# A nanobody against a SARP family regulator

The binder covered a mostly helical face of a SARP family transcriptional regulator from Actinomycetes, where exposed leucines lay among charged, largely acidic side chains. All structures here were modeled, and every effect on binding is a prediction drawn from them rather than a measurement.

Target: MGWAQPGSAGPRTAVCASGKTGSGEGLRATAQLALFGGFELRLGGEKVGLPVHAQRVLAYLALRKMAGEECGRQVLAERLWENSSPERSSASLRTALWRIRRAGPELLAGDGDRVTLADYVEVDVDRFRRRAEAMLSGTGGTQAHVRTLCTAAELLPGWDEDWLLLCREQVRLLRLHTLEAVARRYCEQGRYPQAIDLILRVVAEEPLRESAQAILIEAHLGEGNAAEARRQFDRFAATLWRELELRPSAELGHRVGLPVCAATTRS

Starting nanobody (VHH): QVQLVESGGGLVQAGGSLRLSCAASGFTSNIKLMAWYRQAPGKEREWVAAIFVGNGNIKYADSVKGRFTISRDNAKNTVYLQMNSLKPEDTAVYYCYVNSRRQYWGQGTQVTVSA

The predicted pose of the binder on its target:
Amino acid sequence: MGWAQPGSAGPRTAVCASGKTGSGEGLRATAQLALFGGFELRLGGEKVGLPVHAQRVLAYLALRKMAGEECGRQVLAERLWENSSPERSSASLRTALWRIRRAGPELLAGDGDRVTLADYVEVDVDRFRRRAEAMLSGTGGTQAHVRTLCTAAELLPGWDEDWLLLCREQVRLLRLHTLEAVARRYCEQGRYPQAIDLILRVVAEEPLRESAQAILIEAHLGEGNAAEARRQFDRFAATLWRELELRPSAELGHRVGLPVCAATTRS
Amino acid sequence: QVQLVESGGGLVQAGGSLRLSCAASGFTSNIKLMAWYRQAPGKEREWVAAIFVGNGNIKYADSVKGRFTISRDNAKNTVYLQMNSLKPEDTAVYYCYVNSRRQYWGQGTQVTVSA
């Protein structure tokens, strides 16, 4: 195909069949890549199907671009086809890249050896990250943006890729840290029902996270619900003991009316 | 039952070293990842280093490369973090993290690096 072969240099109209390829190509069609809840690519609002390995390449590039990294072709082939010979991994990568370019010739950028996701492609994970960082800095946080934090979708569920384990955890921790920060801000403002609504989501996902439990307990105390604060502490203590044989901090126990005692205070 | 037992934190002068350990026991599912995270006051918890148990791959955050070394005792499911050339900005609570069927966190251990 004369489209993106190395050394292909024809005019755009000569490389891309002008009349027929004008769909999406005659316009800079919008490009949206969804990674939350599963892989989905849309060009000009239309779903575009890709084979599994093309999906893997595109998702990997999107996540690396968020980290500010470009990938060389050799590194990309090695990381996505770890159990293949260099010859087979390179061939598999070429096929995947060809499928991506055929679906949308402007989706990939970079020079000869390096490949990256084009800047105009809107990635839902990157949008989420930008909104979360704004809320952490105190410059964002509309109700619509807070609601997007409450979405429970996982990054590429069902995919069993080692490189996703850290990405999923980073996204999950960013979401939880942001929810915690907004809930704490609501507590400081006396908006206790709103704080409880947000922090219950953090507690449900990480019941062992004492900082989130503390916010929930403080919100109950702020509403004058001392009994509920104590019940929440007791549930947290039971869960922490069952899972890890650890106890909550003495400071949190004191907050709900327990005496500060234990070997640590005596020794 | 699952246990994550952390040790090795403390106070150290800049340029010094500490070794953290985390003994992981009670897992009924295969461990996929063992890692260290840290959280400084007012900041989000950040990843420091990881071992992918299945293939032995090791990764580090850029801020600690060349100074920190993660290692694992395969027989004991214990993960270590050797921290050399410590800087005041390494001051944080360090958390042991294990991923298997779900995420497990230790309580954390304080590391304080004085100027």

Numbering runs sequentially along each chain, without an antibody scheme. Each design was made from the best one so far, called the template.

## The leucine patch and Glu169

The first design tried F52M in CDR2, where the binder's Phe52 rested against target Asp162, Leu165 and Leu166. Predicted binding dropped sharply, and the complex could not be modeled with confidence. A flexible methionine may have been a poor substitute for a rigid, flat ring.

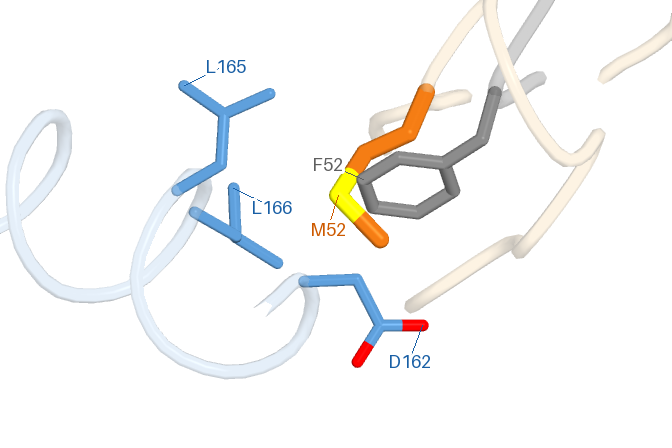
F52M beside Asp162, Leu165 and Leu166, with the old side chain gray, the new one orange and target residues blue. Dashes in these pictures mark polar contacts in a single prediction; the text counts only contacts that most of the models share.

The A50P variant replaced a CDR2 alanine that only grazed target Leu166. It was predicted to be the stronger binder and became the template. Pro50 packed against Leu166, its compact nonpolar ring probably filling space that the methyl group had left open.

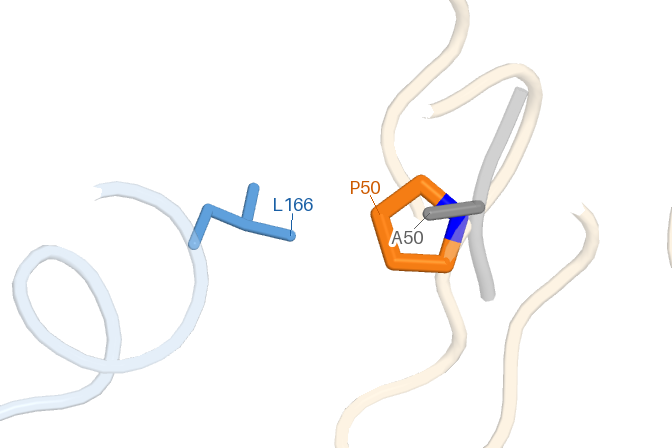
A50P next to target Leu166.

Y97I changed a CDR3 tyrosine that both lay against target Glu169 and hydrogen-bonded to it. Relative to the template, it was predicted to bind far worse. No reliable pose emerged, plausibly because isoleucine offered the carboxylate neither a hydrogen bond donor nor a broad ring.

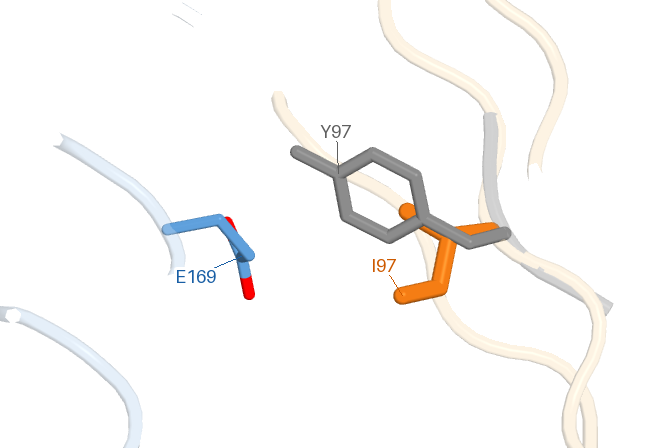
Y97I near target Glu169, overlaid on the earlier design's pose.

F52S returned to the ring covering target Asp162, Leu165 and Leu166. The binder carrying it showed a large loss of predicted affinity. Its placement was uncertain, and serine was likely too small and polar to cover the leucines.

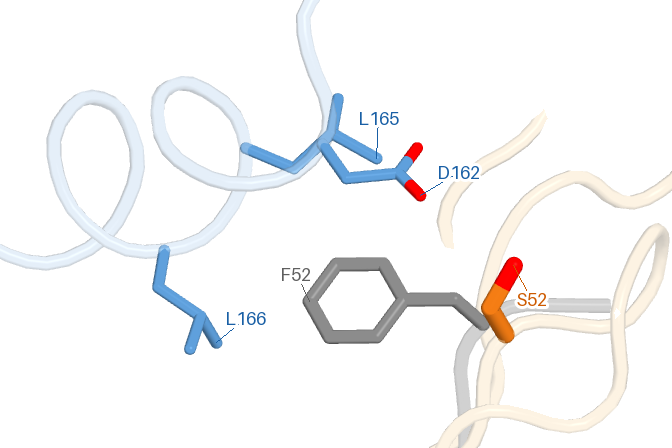
F52S overlaid on the earlier pose, with target Asp162, Leu165 and Leu166.

The next design tried L33Q+P50I+Y97F. The binder's Leu33 in CDR1 had packed against target Leu165, Pro50 against Leu166, and Tyr97 against Glu169. Modeled binding fell steeply, leaving no trustworthy pose. A polar amide beside a leucine, a bulkier residue at 50 and the missing tyrosine hydroxyl were all possible causes that could not be separated.

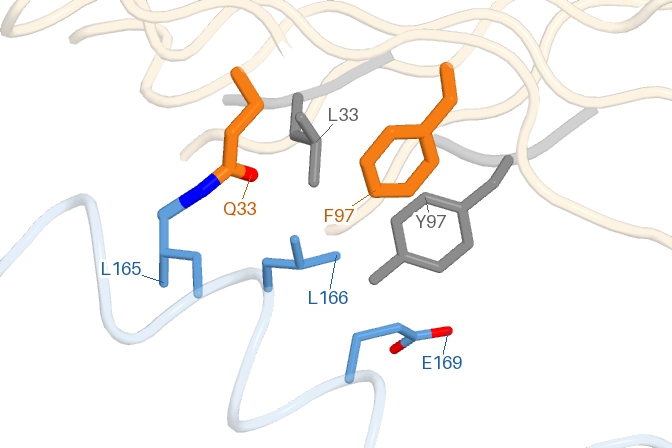
L33Q and Y97F with target Leu165, Leu166 and Glu169.

## CDR2 and the surface around Asp162

The I58T variant altered a CDR2 residue that had no steady contact with the target. It was the weaker binder in the prediction. Thr58 made no lasting contact either, but the binder's Lys59 now sat near target Arg64. Repulsion between these positive charges may have contributed.

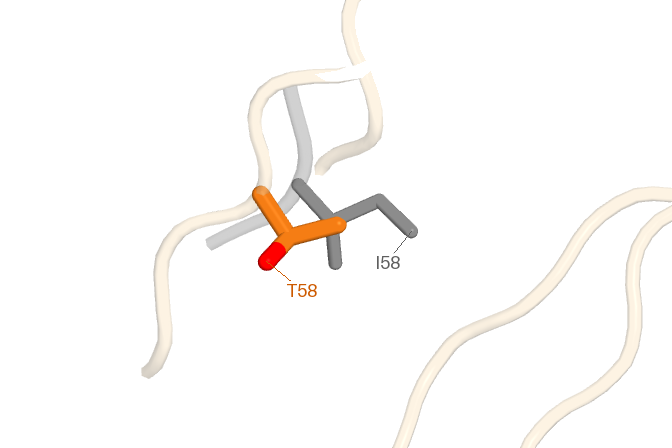
I58T, with no target residue close enough to be drawn.

F52Y added a hydroxyl to the ring lying on target Asp162, Leu165 and Leu166. Relative to the template, it was predicted to bind worse. Tyr52 kept only the Asp162 contact, suggesting that in this setting the hydroxyl shifted the ring off the leucines.

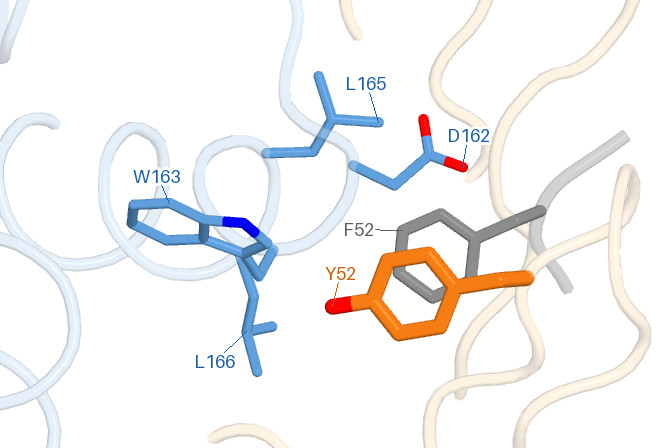
F52Y among target Asp162, Trp163, Leu165 and Leu166.

G54R put a long, positive side chain at a CDR2 position that had made no consistent target contact. The binder showed a gain in predicted affinity and became the template, retaining Pro50. Arg54 formed salt bridges with target Asp160 and Asp162 and also packed against the latter. This charge pairing apparently outweighed the loss of a hydrogen bond from the binder's Asn55 to Asp162.

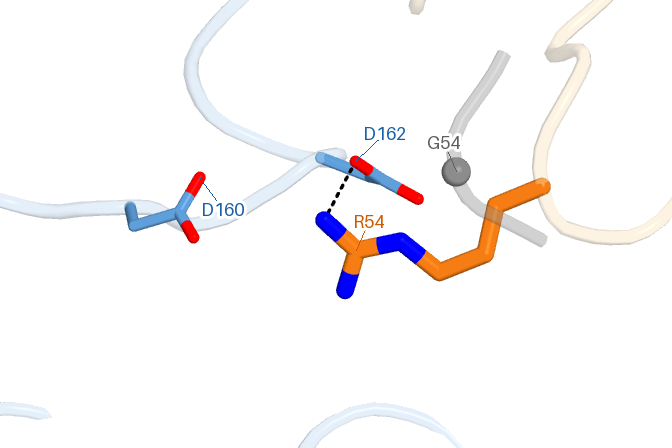
G54R with target Asp160 and Asp162.

F52M was tried again on this template, in which Phe52 touched target Asp162 and Leu166. Binding dropped sharply in the model, with no dependable pose. Even with Arg54 nearby, the position seemed to need a ring.

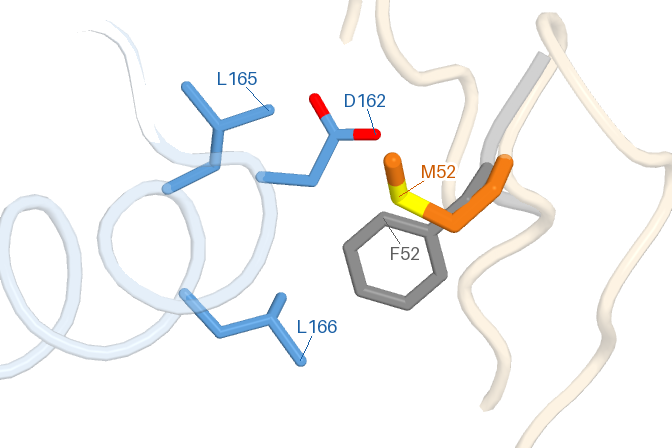
F52M laid onto the earlier pose beside target Asp162, Leu165 and Leu166.

## CDR1, CDR2 and CDR3 along the acidic edge

The K32R+L33M+F52Y variant changed two CDR1 residues and the CDR2 ring. The binder's Lys32 had formed a salt bridge with target Asp160 and, like Leu33, packed against Leu165, while Phe52 touched Asp162 and Leu166. The variant was predicted to bind more strongly, and all three changes entered the template.

Arg32 bridged both Asp160 and Asp162 while staying on Leu165. Met33 also held Leu165, and Tyr52 lay against Asp162 and Leu165. Elsewhere, the binder's Arg54 traded Asp160 for target Glu82, Lys59 gained a salt bridge to target Glu69, and Arg45 lost its packing on target Leu173. The wider network of charge pairs may explain the gain, but no single change could be credited. Tyr52 alone had lowered predicted binding on an earlier template, so it either suited its new neighbors or was carried by them.

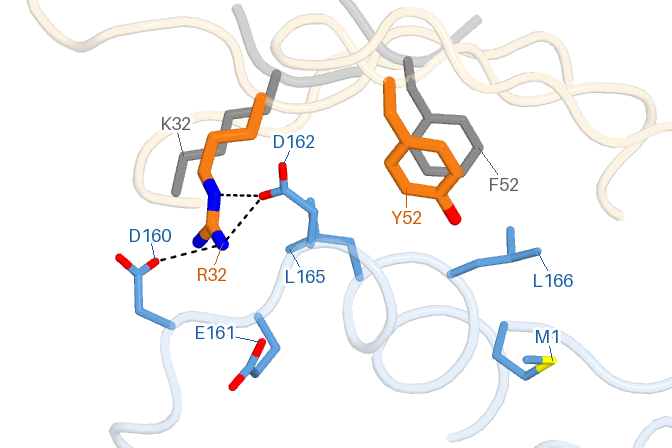
K32R and F52Y with target Met1, Asp160, Glu161, Asp162, Leu165 and Leu166.

Y52N+R54H+Y97H replaced the binder's ring on target Asp162 and Leu165, its arginine bridging Glu82 and Asp162, and its tyrosine bonded to Glu169. Relative to the template, it was expected to bind much worse. The model gave no convincing pose. Asparagine offers little nonpolar surface, and histidine is shorter than either residue it replaced and mostly uncharged, so any of the three could have contributed.

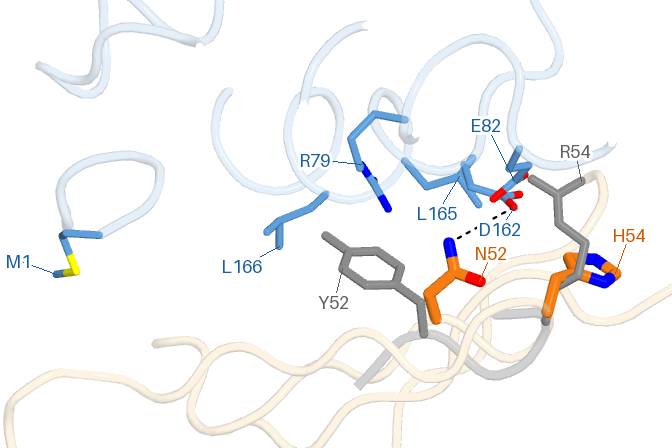
Y52N and R54H with target Met1, Arg79, Glu82, Asp162, Leu165 and Leu166.

R32K+K59D+N99W touched all three CDRs. The binder's Arg32 had paired with target Asp160 and Asp162 and packed on Leu165, Lys59 had bonded to Glu69 and the Gly2 backbone, and Asn99 had just brushed Leu165. This binder showed a large loss of computed affinity and could not be placed reliably. Asp59 might have repelled Glu69, or Trp99 might have crowded Leu165. Lys32 had been tolerated earlier, making it a less likely cause.

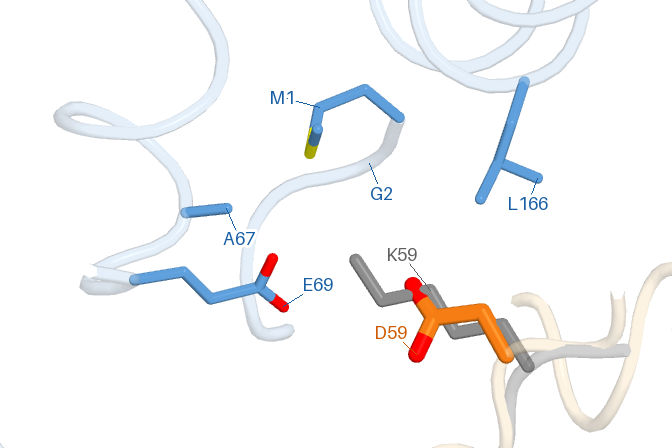
K59D overlaid on the earlier pose, with target Met1, Gly2, Ala67, Glu69 and Leu166.

## Contacts at Arg172 and Glu82

Another design tried Q103I in CDR3, where the glutamine packed against target Arg172. Predicted binding fell heavily. Ile103 still touched Arg172, but the binder's framework Trp105 lost its contact with target Glu169. A branched, nonpolar side chain may have suited these charged surroundings poorly, though the contacts hardly explained so large a drop.

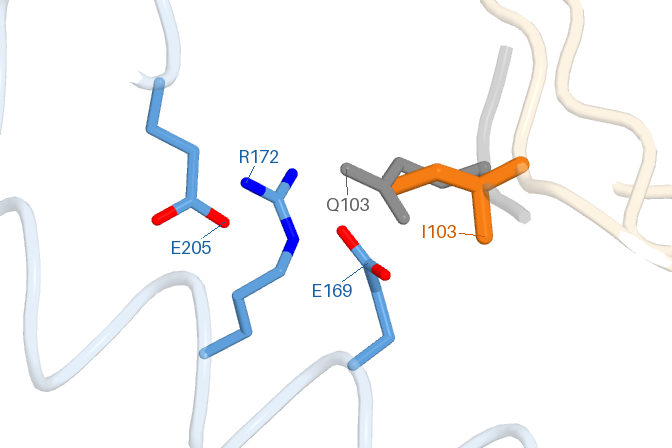
Q103I with target Glu169, Arg172 and Glu205.

The N55L variant replaced a CDR2 asparagine that by now hydrogen-bonded to target Glu82. It was predicted to be much the weaker binder. Leu55 merely packed against Glu82, while the binder's Tyr52 gained a hydrogen bond to the target's Met1 backbone. That new bond apparently did not make up for covering a carboxylate with a nonpolar group.

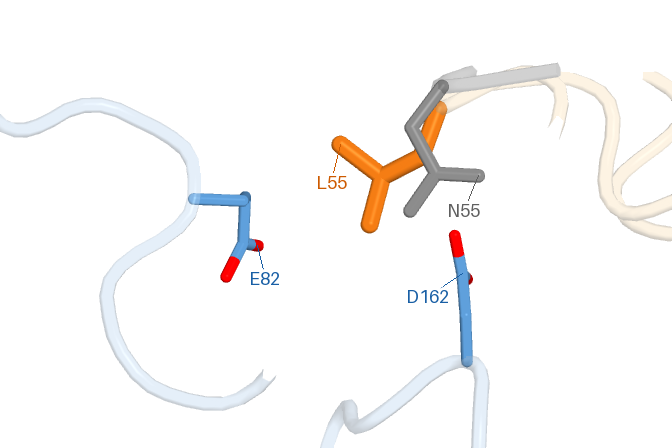
N55L with target Glu82 and Asp162.

## What the target wants

The best design carried K32R+L33M+A50P+F52Y+G54R. It had a confidently modeled interface and was predicted to bind far better than the starting nanobody.

Final sequence: QVQLVESGGGLVQAGGSLRLSCAASGFTSNIRMMAWYRQAPGKEREWVAPIYVRNGNIKYADSVKGRFTISRDNAKNTVYLQMNSLKPEDTAVYYCYVNSRRQYWGQGTQVTVSA

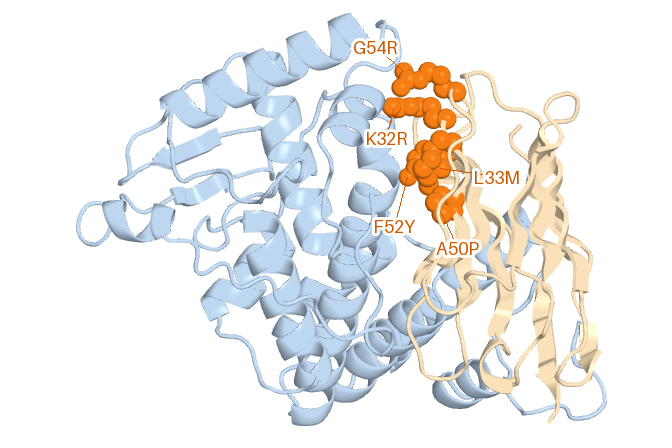
The final complex, with the target pale blue, the binder pale orange and side chains that differ from the start as orange spheres.

The predictions favored nonpolar cover for target Leu165 and Leu166, supplied by the binder's Met33, Trp47, Pro50 and an aromatic ring at 52. Around that patch, they favored positive side chains at binder positions 32, 54 and 59, facing target Asp160, Asp162, Glu82 and Glu69. Polar partners worth keeping were Asn55 for Glu82, Tyr97 for Glu169 and Gln103 beside Arg172. Framework Tyr37 and Trp105 also covered target Glu169 and Leu173, although neither was varied.

The predictions argued against removing the ring at 52 and against aliphatic replacements at 55, 97 or 103. Threonine at 58 was also disfavored despite making no steady contact. Tyrosine at 52 and the changes at 32 and 33 were supported only as a set.